Target, ScpB, a subunit of the SMC-Scp complex, from Candidatus Azambacteria: MAPIASQLESLLFISGDPLSITKIRRVLGDAISDTEIVAAIKELQAGYAKRGIRVLLKDGMAQMVSSPENAPLVASLVKSHMAEELTPAALETLAAICYREPIAKADIDELRGVNSIFSLRSLLMRGLIEKTKEHGVPHYRTTLDFLKKLGIESVHDLPNYDELSKHS

Starting binder, an 88-residue minibinder: PTLAELKKELKKLKKKRKKLKNKSDEILKKFKEIAKKYHANGGKYSDDEMAKMKKTMKKLAKEFNKAFVDFNVAAVMIIAVEVKIQES

The site is a long, mostly helical surface of ScpB, which the binder meets with two helices. Helix 1 lies against target residues L91, E92, A95 and Y99. Helix 2 runs from target P88 past M82 and A71, and ends at the strand carrying R54, L56 and K58. All structures and binding outcomes here are computed, and none has been checked by experiment. Each candidate carries one or two swaps and is compared with the parent, the best design up to that point.

## Candidate 1: A35K and N65K

Against the parent, A35K with N65K likely loses on binding by a wide margin. In helix 1, the small A35 rests against target E92. A lysine might be expected to pair with that glutamate, but K35 finds no lasting partner. In helix 2, N65 lies against target E85 and L86 and hydrogen bonds to the L86 backbone, whereas K65 only grazes target M82 and A83.

The binder also shifts, and its F31 loses target L91. Long, charged side chains may fit poorly in these close quarters, though either swap could be responsible. Neither is kept.

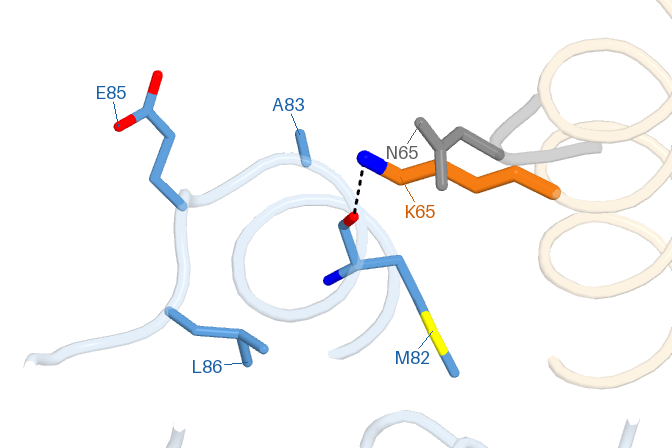
N65K near target M82, A83, E85 and L86, with the old side chain in gray, the new one in orange and target residues in blue. Throughout, dashed lines are the polar contacts of just the one model drawn; only those that persist from model to model count as bonds in the text.

## Candidate 2: L28I and E87R

With L28I and E87R introduced, predicted affinity falls sharply. In the parent, L28 of helix 1 sits against target L91 and A95, and E87, at the end of helix 2, forms a salt bridge with target R54. The candidate cannot be placed reliably on the target, so its contacts are unknown. Arginine would put a positive charge near R54, and isoleucine branches closer to the backbone than leucine, but these are only possible causes. Both swaps are dropped.

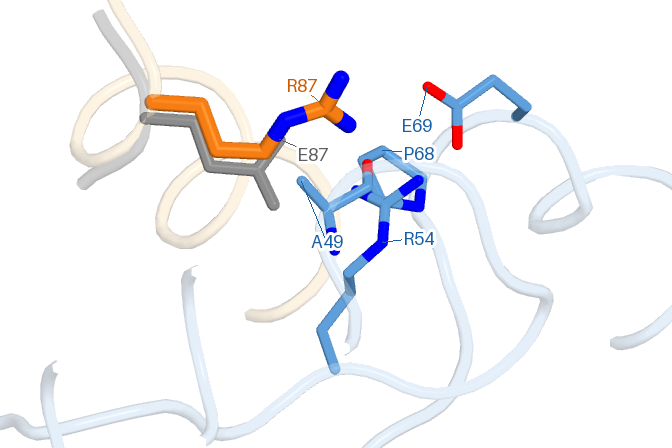
E87R, with the candidate overlaid on the parent's pose, near target A49, R54, P68 and E69.

## Candidate 3: K32Y and K36L

The flag on K32Y with K36L is a large predicted gain in affinity. Both positions are in helix 1. K32 touches only target Y99, while Y32 nestles among target A95, A96, Y99, L111 and L164 and hydrogen bonds to R100. Tyrosine seems well suited to this patch, offering a ring for the nonpolar surface and a hydroxyl for a polar partner. K36 has no steady partner, and L36 reaches target L111.

The binder settles into a new position, where its K21 meets target G151 and its D25 and K29 meet target P159. This comparison cannot divide the credit between the swaps. Both are carried forward in the new parent.

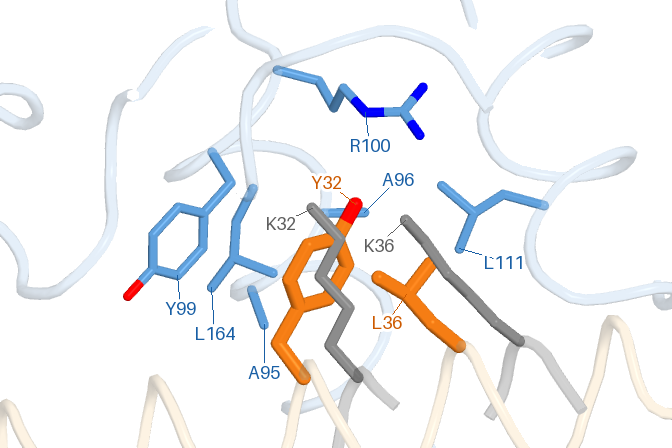
K32Y and K36L with target A95, A96, Y99, R100, L111 and L164.

## Candidate 4: A61M and V73M

The variant with A61M and V73M looks, in prediction, like a much worse binder than the parent. Both swaps enlarge side chains on helix 2. A61 rests on target P88, but M61 meets L91 instead, while position 73 stays against target K79.

The binder moves and picks up target C98, Y99 and A75 through other residues, but its K21, D25 and L28 lose target G151, P159 and A95, respectively. The added bulk may push helix 1 out of its seat. Neither methionine is kept.

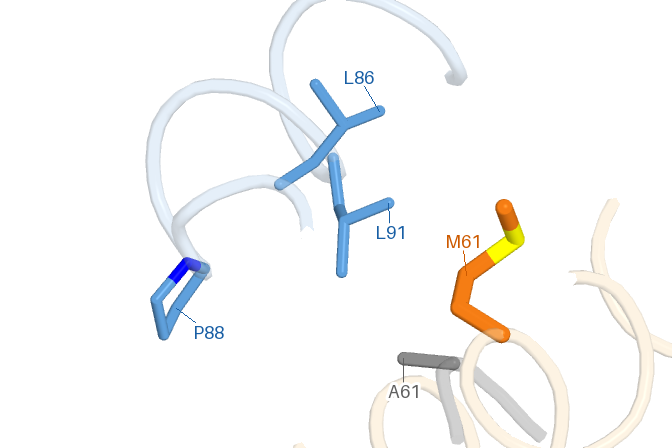
A61M beside target L86, P88 and L91.

## Candidate 5: F31I and A61V

It would seem that F31I and A61V leave predicted affinity about where it was. In helix 1, F31 covers target P88, L91 and E92; I31 keeps the last two and trades P88 for A95. On helix 2, V61 holds target P88, as alanine does, and adds L91. One side chain shrinks and the other grows over the same patch, so nonpolar coverage is probably similar. The parent stays.

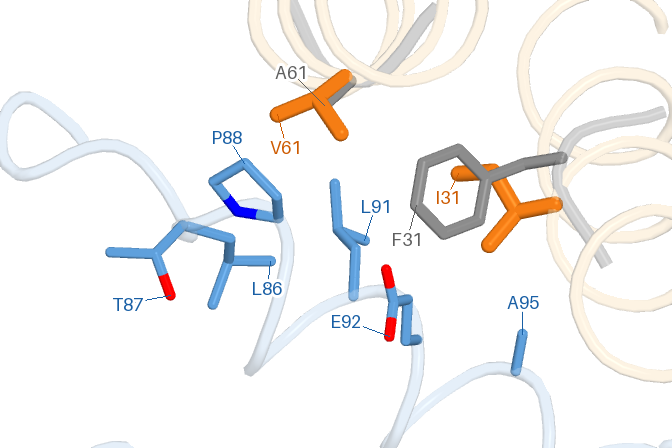
F31I and A61V around target P88, L91, E92 and A95.

## Candidate 6: L28H

The binder is changed by L28H, and what follows for modelled binding is severe impairment. In the parent, this helix 1 leucine lies against target A95 and L150. Histidine meets target L94 and F146 instead, and binder Y32 loses target L111.

As a lone swap, this shows that position 28 is sensitive. The likely reason is that a flat, polar ring is a poor match for nonpolar surroundings that suit leucine's shape. L28 stays.

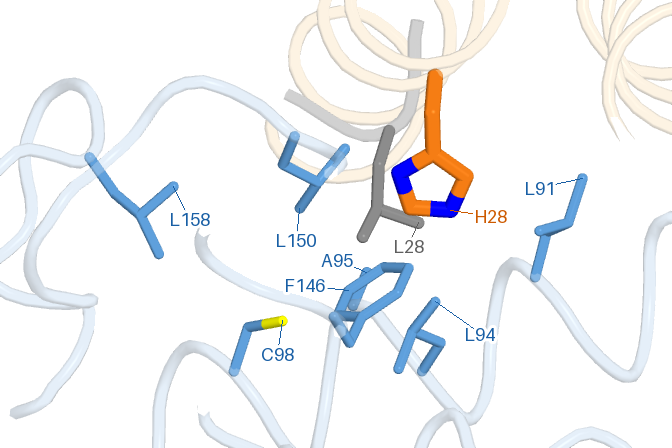
L28H among target L94, A95, F146 and L150.

## Candidate 7: Y32K and E82D

Against the parent, Y32K with E82D likely loses heavily on binding. Restoring lysine at position 32 removes the tyrosine's hold on the patch around target A96, Y99 and L111. K32 turns to target C98 and T142, hydrogen bonding to T142 and forming a salt bridge with E101. The binder shifts: its F31 gains target L94, A95 and C98, but its K21, D25 and L28 lose their contacts with target G151, P159 and A95.

On helix 2, D82 keeps what E82 has, including the salt bridge to target K58. That points to the missing tyrosine as the likelier cause, with the new polar contacts apparently unable to replace it. Both swaps are dropped.

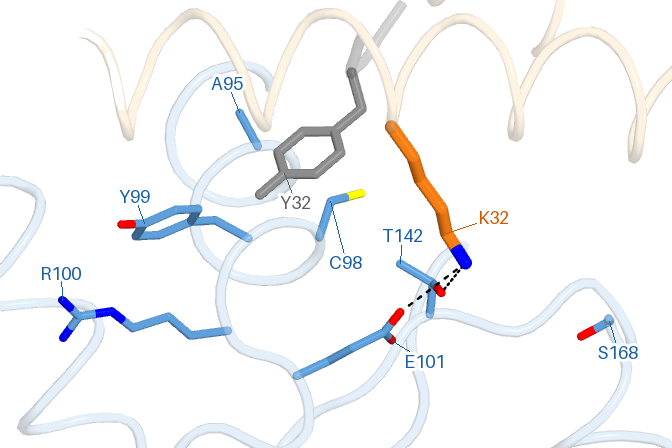
Y32K near target A95, C98, Y99, R100, E101 and T142.

## Candidate 8: F68L

With F68L introduced, predicted affinity holds steady. F68, in the middle of helix 2, touches target M82, F146, K149 and L150. Leucine keeps only M82 and L150, and binder N72 also loses target K149. A smaller hydrophobic side chain thus seems enough here, perhaps because M82 and L150 are the partners that matter most. The parent keeps F68.

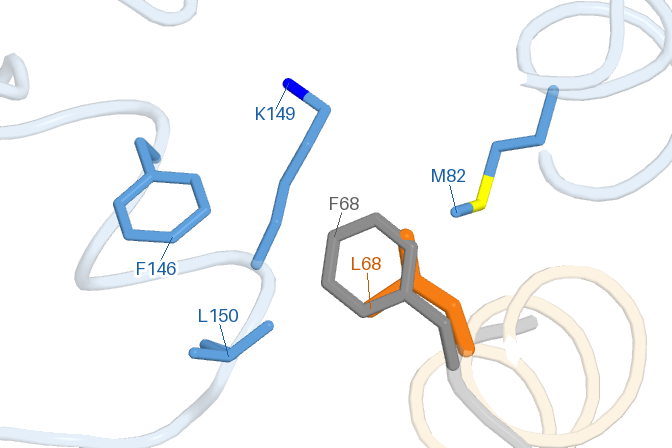
F68L with target M82, F146, K149 and L150.

## Candidate 9: D25V

The flag on D25V is a predicted gain in affinity. In helix 1, D25 holds a negative charge against nonpolar target L158 and P159, with no salt bridge to offset it. Valine keeps both contacts and adds target L150, while binder K21 gains target I152. An uncharged side chain is probably cheaper to bury in this spot and fits its neighbours better. D25V is carried forward in the new parent.

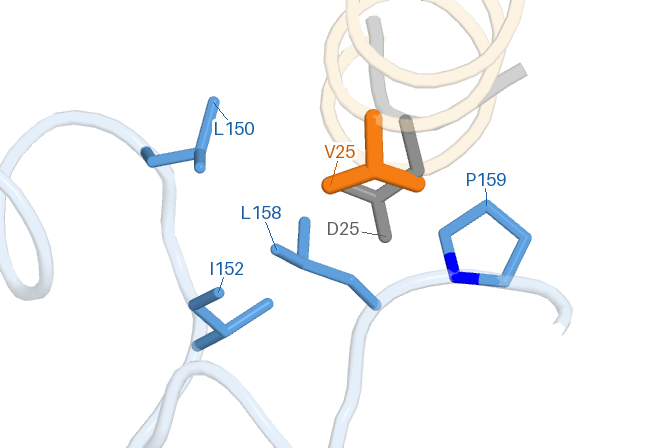
D25V against target L150, I152, L158 and P159.

## Candidate 10: S24Y

The S24Y variant looks like a worse binder than the parent in the prediction. S24, in helix 1, only brushes target L150. Tyrosine leans on that residue and hydrogen bonds to its backbone, and binder K21 gains a hydrogen bond to the backbone of target G151.

However, binder V25 and F64 both lose target L150, and K21 loses target I152. The large ring seems to crowd out existing nonpolar contacts that are worth more than the new bonds. S24 stays.

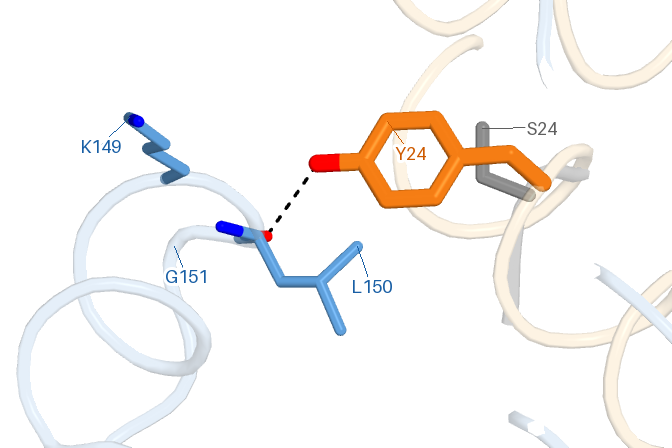
S24Y beside target K149, L150 and G151.

## Candidate 11: M77F

It would seem that M77F leaves expected affinity unchanged. M77, on helix 2, touches target A71, and phenylalanine extends this to P72 and A75. The contacts do not explain why the wider footprint brings no benefit. The swap is not kept.

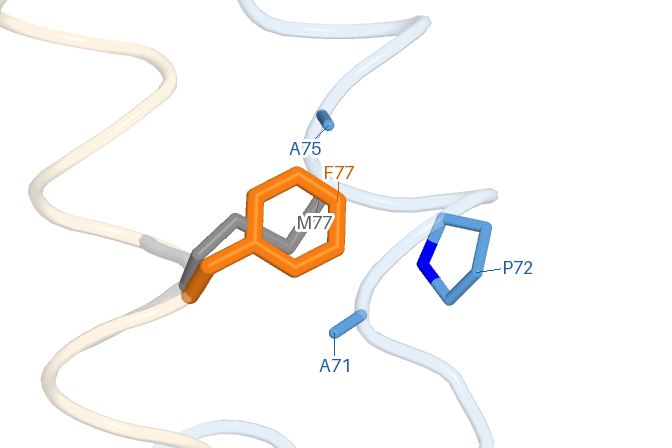
M77F with target A71, P72 and A75.

## Candidate 12: F68L and E82D

The binder is changed by F68L and E82D, both on helix 2, with no net effect on predicted binding. L68 again keeps target M82 and L150 and gives up F146 and K149. D82, though shorter than glutamate, still touches target L56 and forms the salt bridge with K58.

Since F68L is neutral alone, E82D appears harmless too, which strengthens the case that Y32K causes the loss in candidate 7. The parent stays.

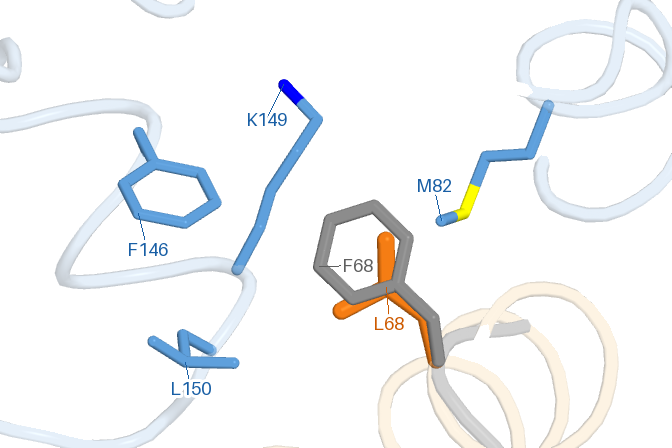
F68L among target M82, F146, K149 and L150.

## Candidate 13: E26D and E87G

Against the parent, E26D with E87G likely ties on binding. Position 26, in helix 1, only skims target P159 with either acid, though binder K29 loses target N160. Glycine at position 87 gives up the salt bridge with target R54 and makes no lasting contact. That bridge therefore seems to contribute little, perhaps because it lies at the helix tip, where water can compete for both charges. Neither swap is kept.

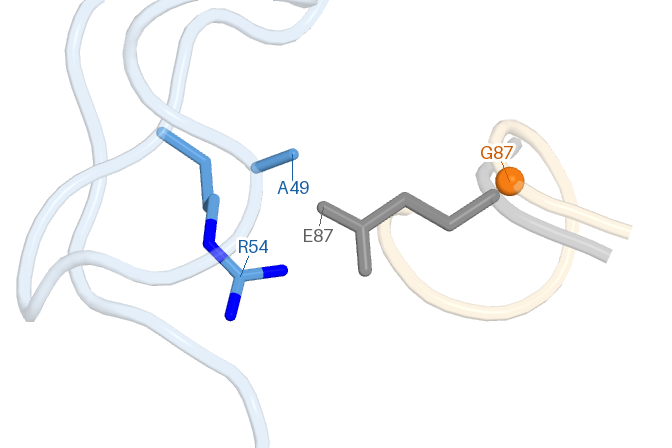
E87G near target A49 and R54.

## Candidate 14: V25T and I79V

With V25T and I79V introduced, computed affinity stays level. In helix 1, threonine has much the same shape as valine and keeps target L150, L158 and P159. On helix 2, the shorter V79 still reaches target V65. Tolerance of a hydroxyl at position 25 suggests that the gain from D25V comes from shedding the charge or from the branched shape, more than from being strictly nonpolar. The parent stays.

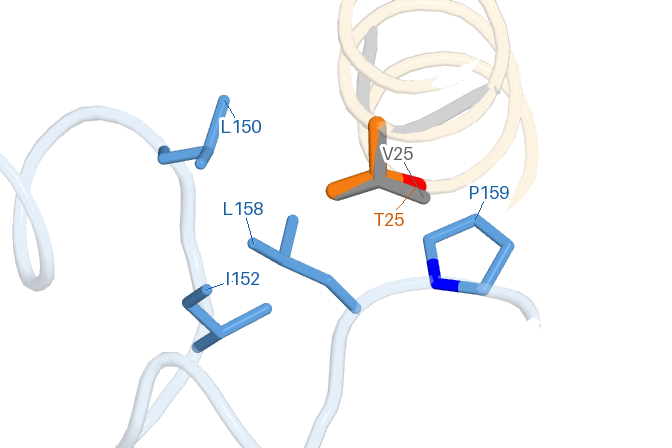
V25T against target L150, I152, L158 and P159.

## Candidate 15: A61P and E87F

The flag on A61P with E87F is a predicted loss of affinity. P61 keeps target P88 and adds L91, while F87 trades the salt bridge with target R54 for contact with Q45. Elsewhere, binder M57 loses target P88 and E92, and binder Y38 loses target R112.

Valine at 61 makes the same contacts in a candidate that ties, and losing the salt bridge is tolerated with E87G. Proline, which cannot donate a backbone hydrogen bond, may therefore be distorting helix 2, although an effect of F87 cannot be excluded. Both swaps are dropped.

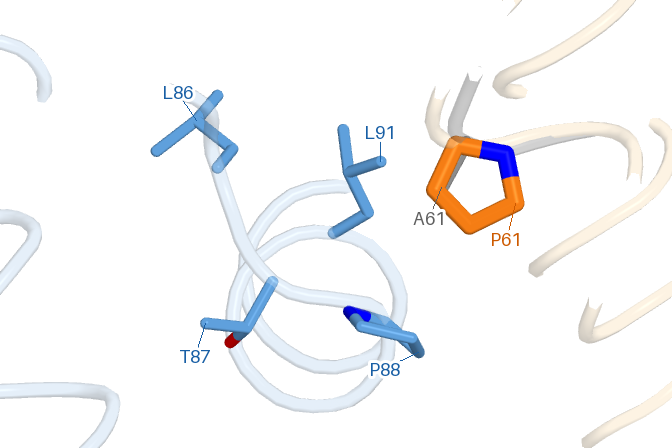
A61P beside target L86, T87, P88 and L91.

## The resulting design

The best design overall is candidate 9, which carries D25V, K32Y and K36L. It is predicted to bind far better than the starting binder, and its interface is modelled with confidence.

Final binder: PTLAELKKELKKLKKKRKKLKNKSVEILKKFYEIALKYHANGGKYSDDEMAKMKKTMKKLAKEFNKAFVDFNVAAVMIIAVEVKIQES

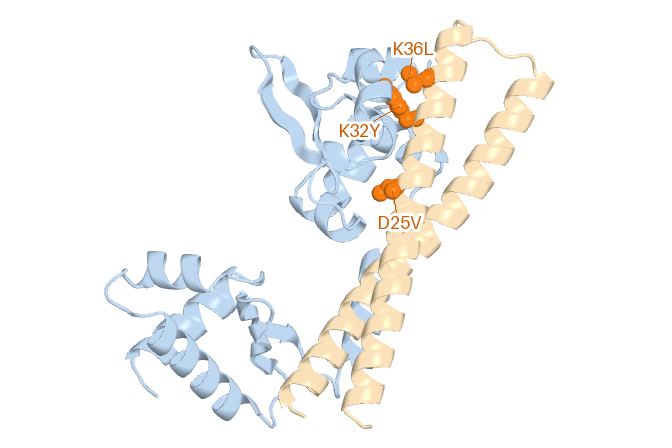
The final complex, with the target in pale blue, the binder in pale orange and the side chains that differ from the start as orange spheres.

## What ScpB wants from a binder

On helix 1, the predictions favor tyrosine at position 32, set among target A95, A96, Y99, R100, L111 and L164. They also favor leucine at 28, against target A95 and L150, and a compact, uncharged residue such as valine or threonine at 25, against target L150, L158 and P159. L36 arrives together with Y32 but has no steady contact in the final model, so its own value is uncertain.

Helix 2 supplies a long run of contacts, including F64 on target L91 and L150, N65 bonded to the target L86 backbone, and Q86 bonded to target Q45, V55 and L57, though none of these is tested alone. The predictions accept phenylalanine or leucine at 68, methionine or phenylalanine at 77, isoleucine or valine at 79, and either acid at 82 opposite target K58. Alanine or valine suits position 61, and the salt bridge from 87 appears dispensable.

The predictions disfavor histidine at 28, tyrosine at 24, aspartate at 25 and lysine at 32. The paired swaps A35K with N65K, L28I with E87R, A61M with V73M, and A61P with E87F also fare poorly, without the blame being isolated. Overall, they favor covering the target's nonpolar patches with well-fitted, uncharged side chains, and avoiding new contacts that displace those already around target A95, L150 and P159.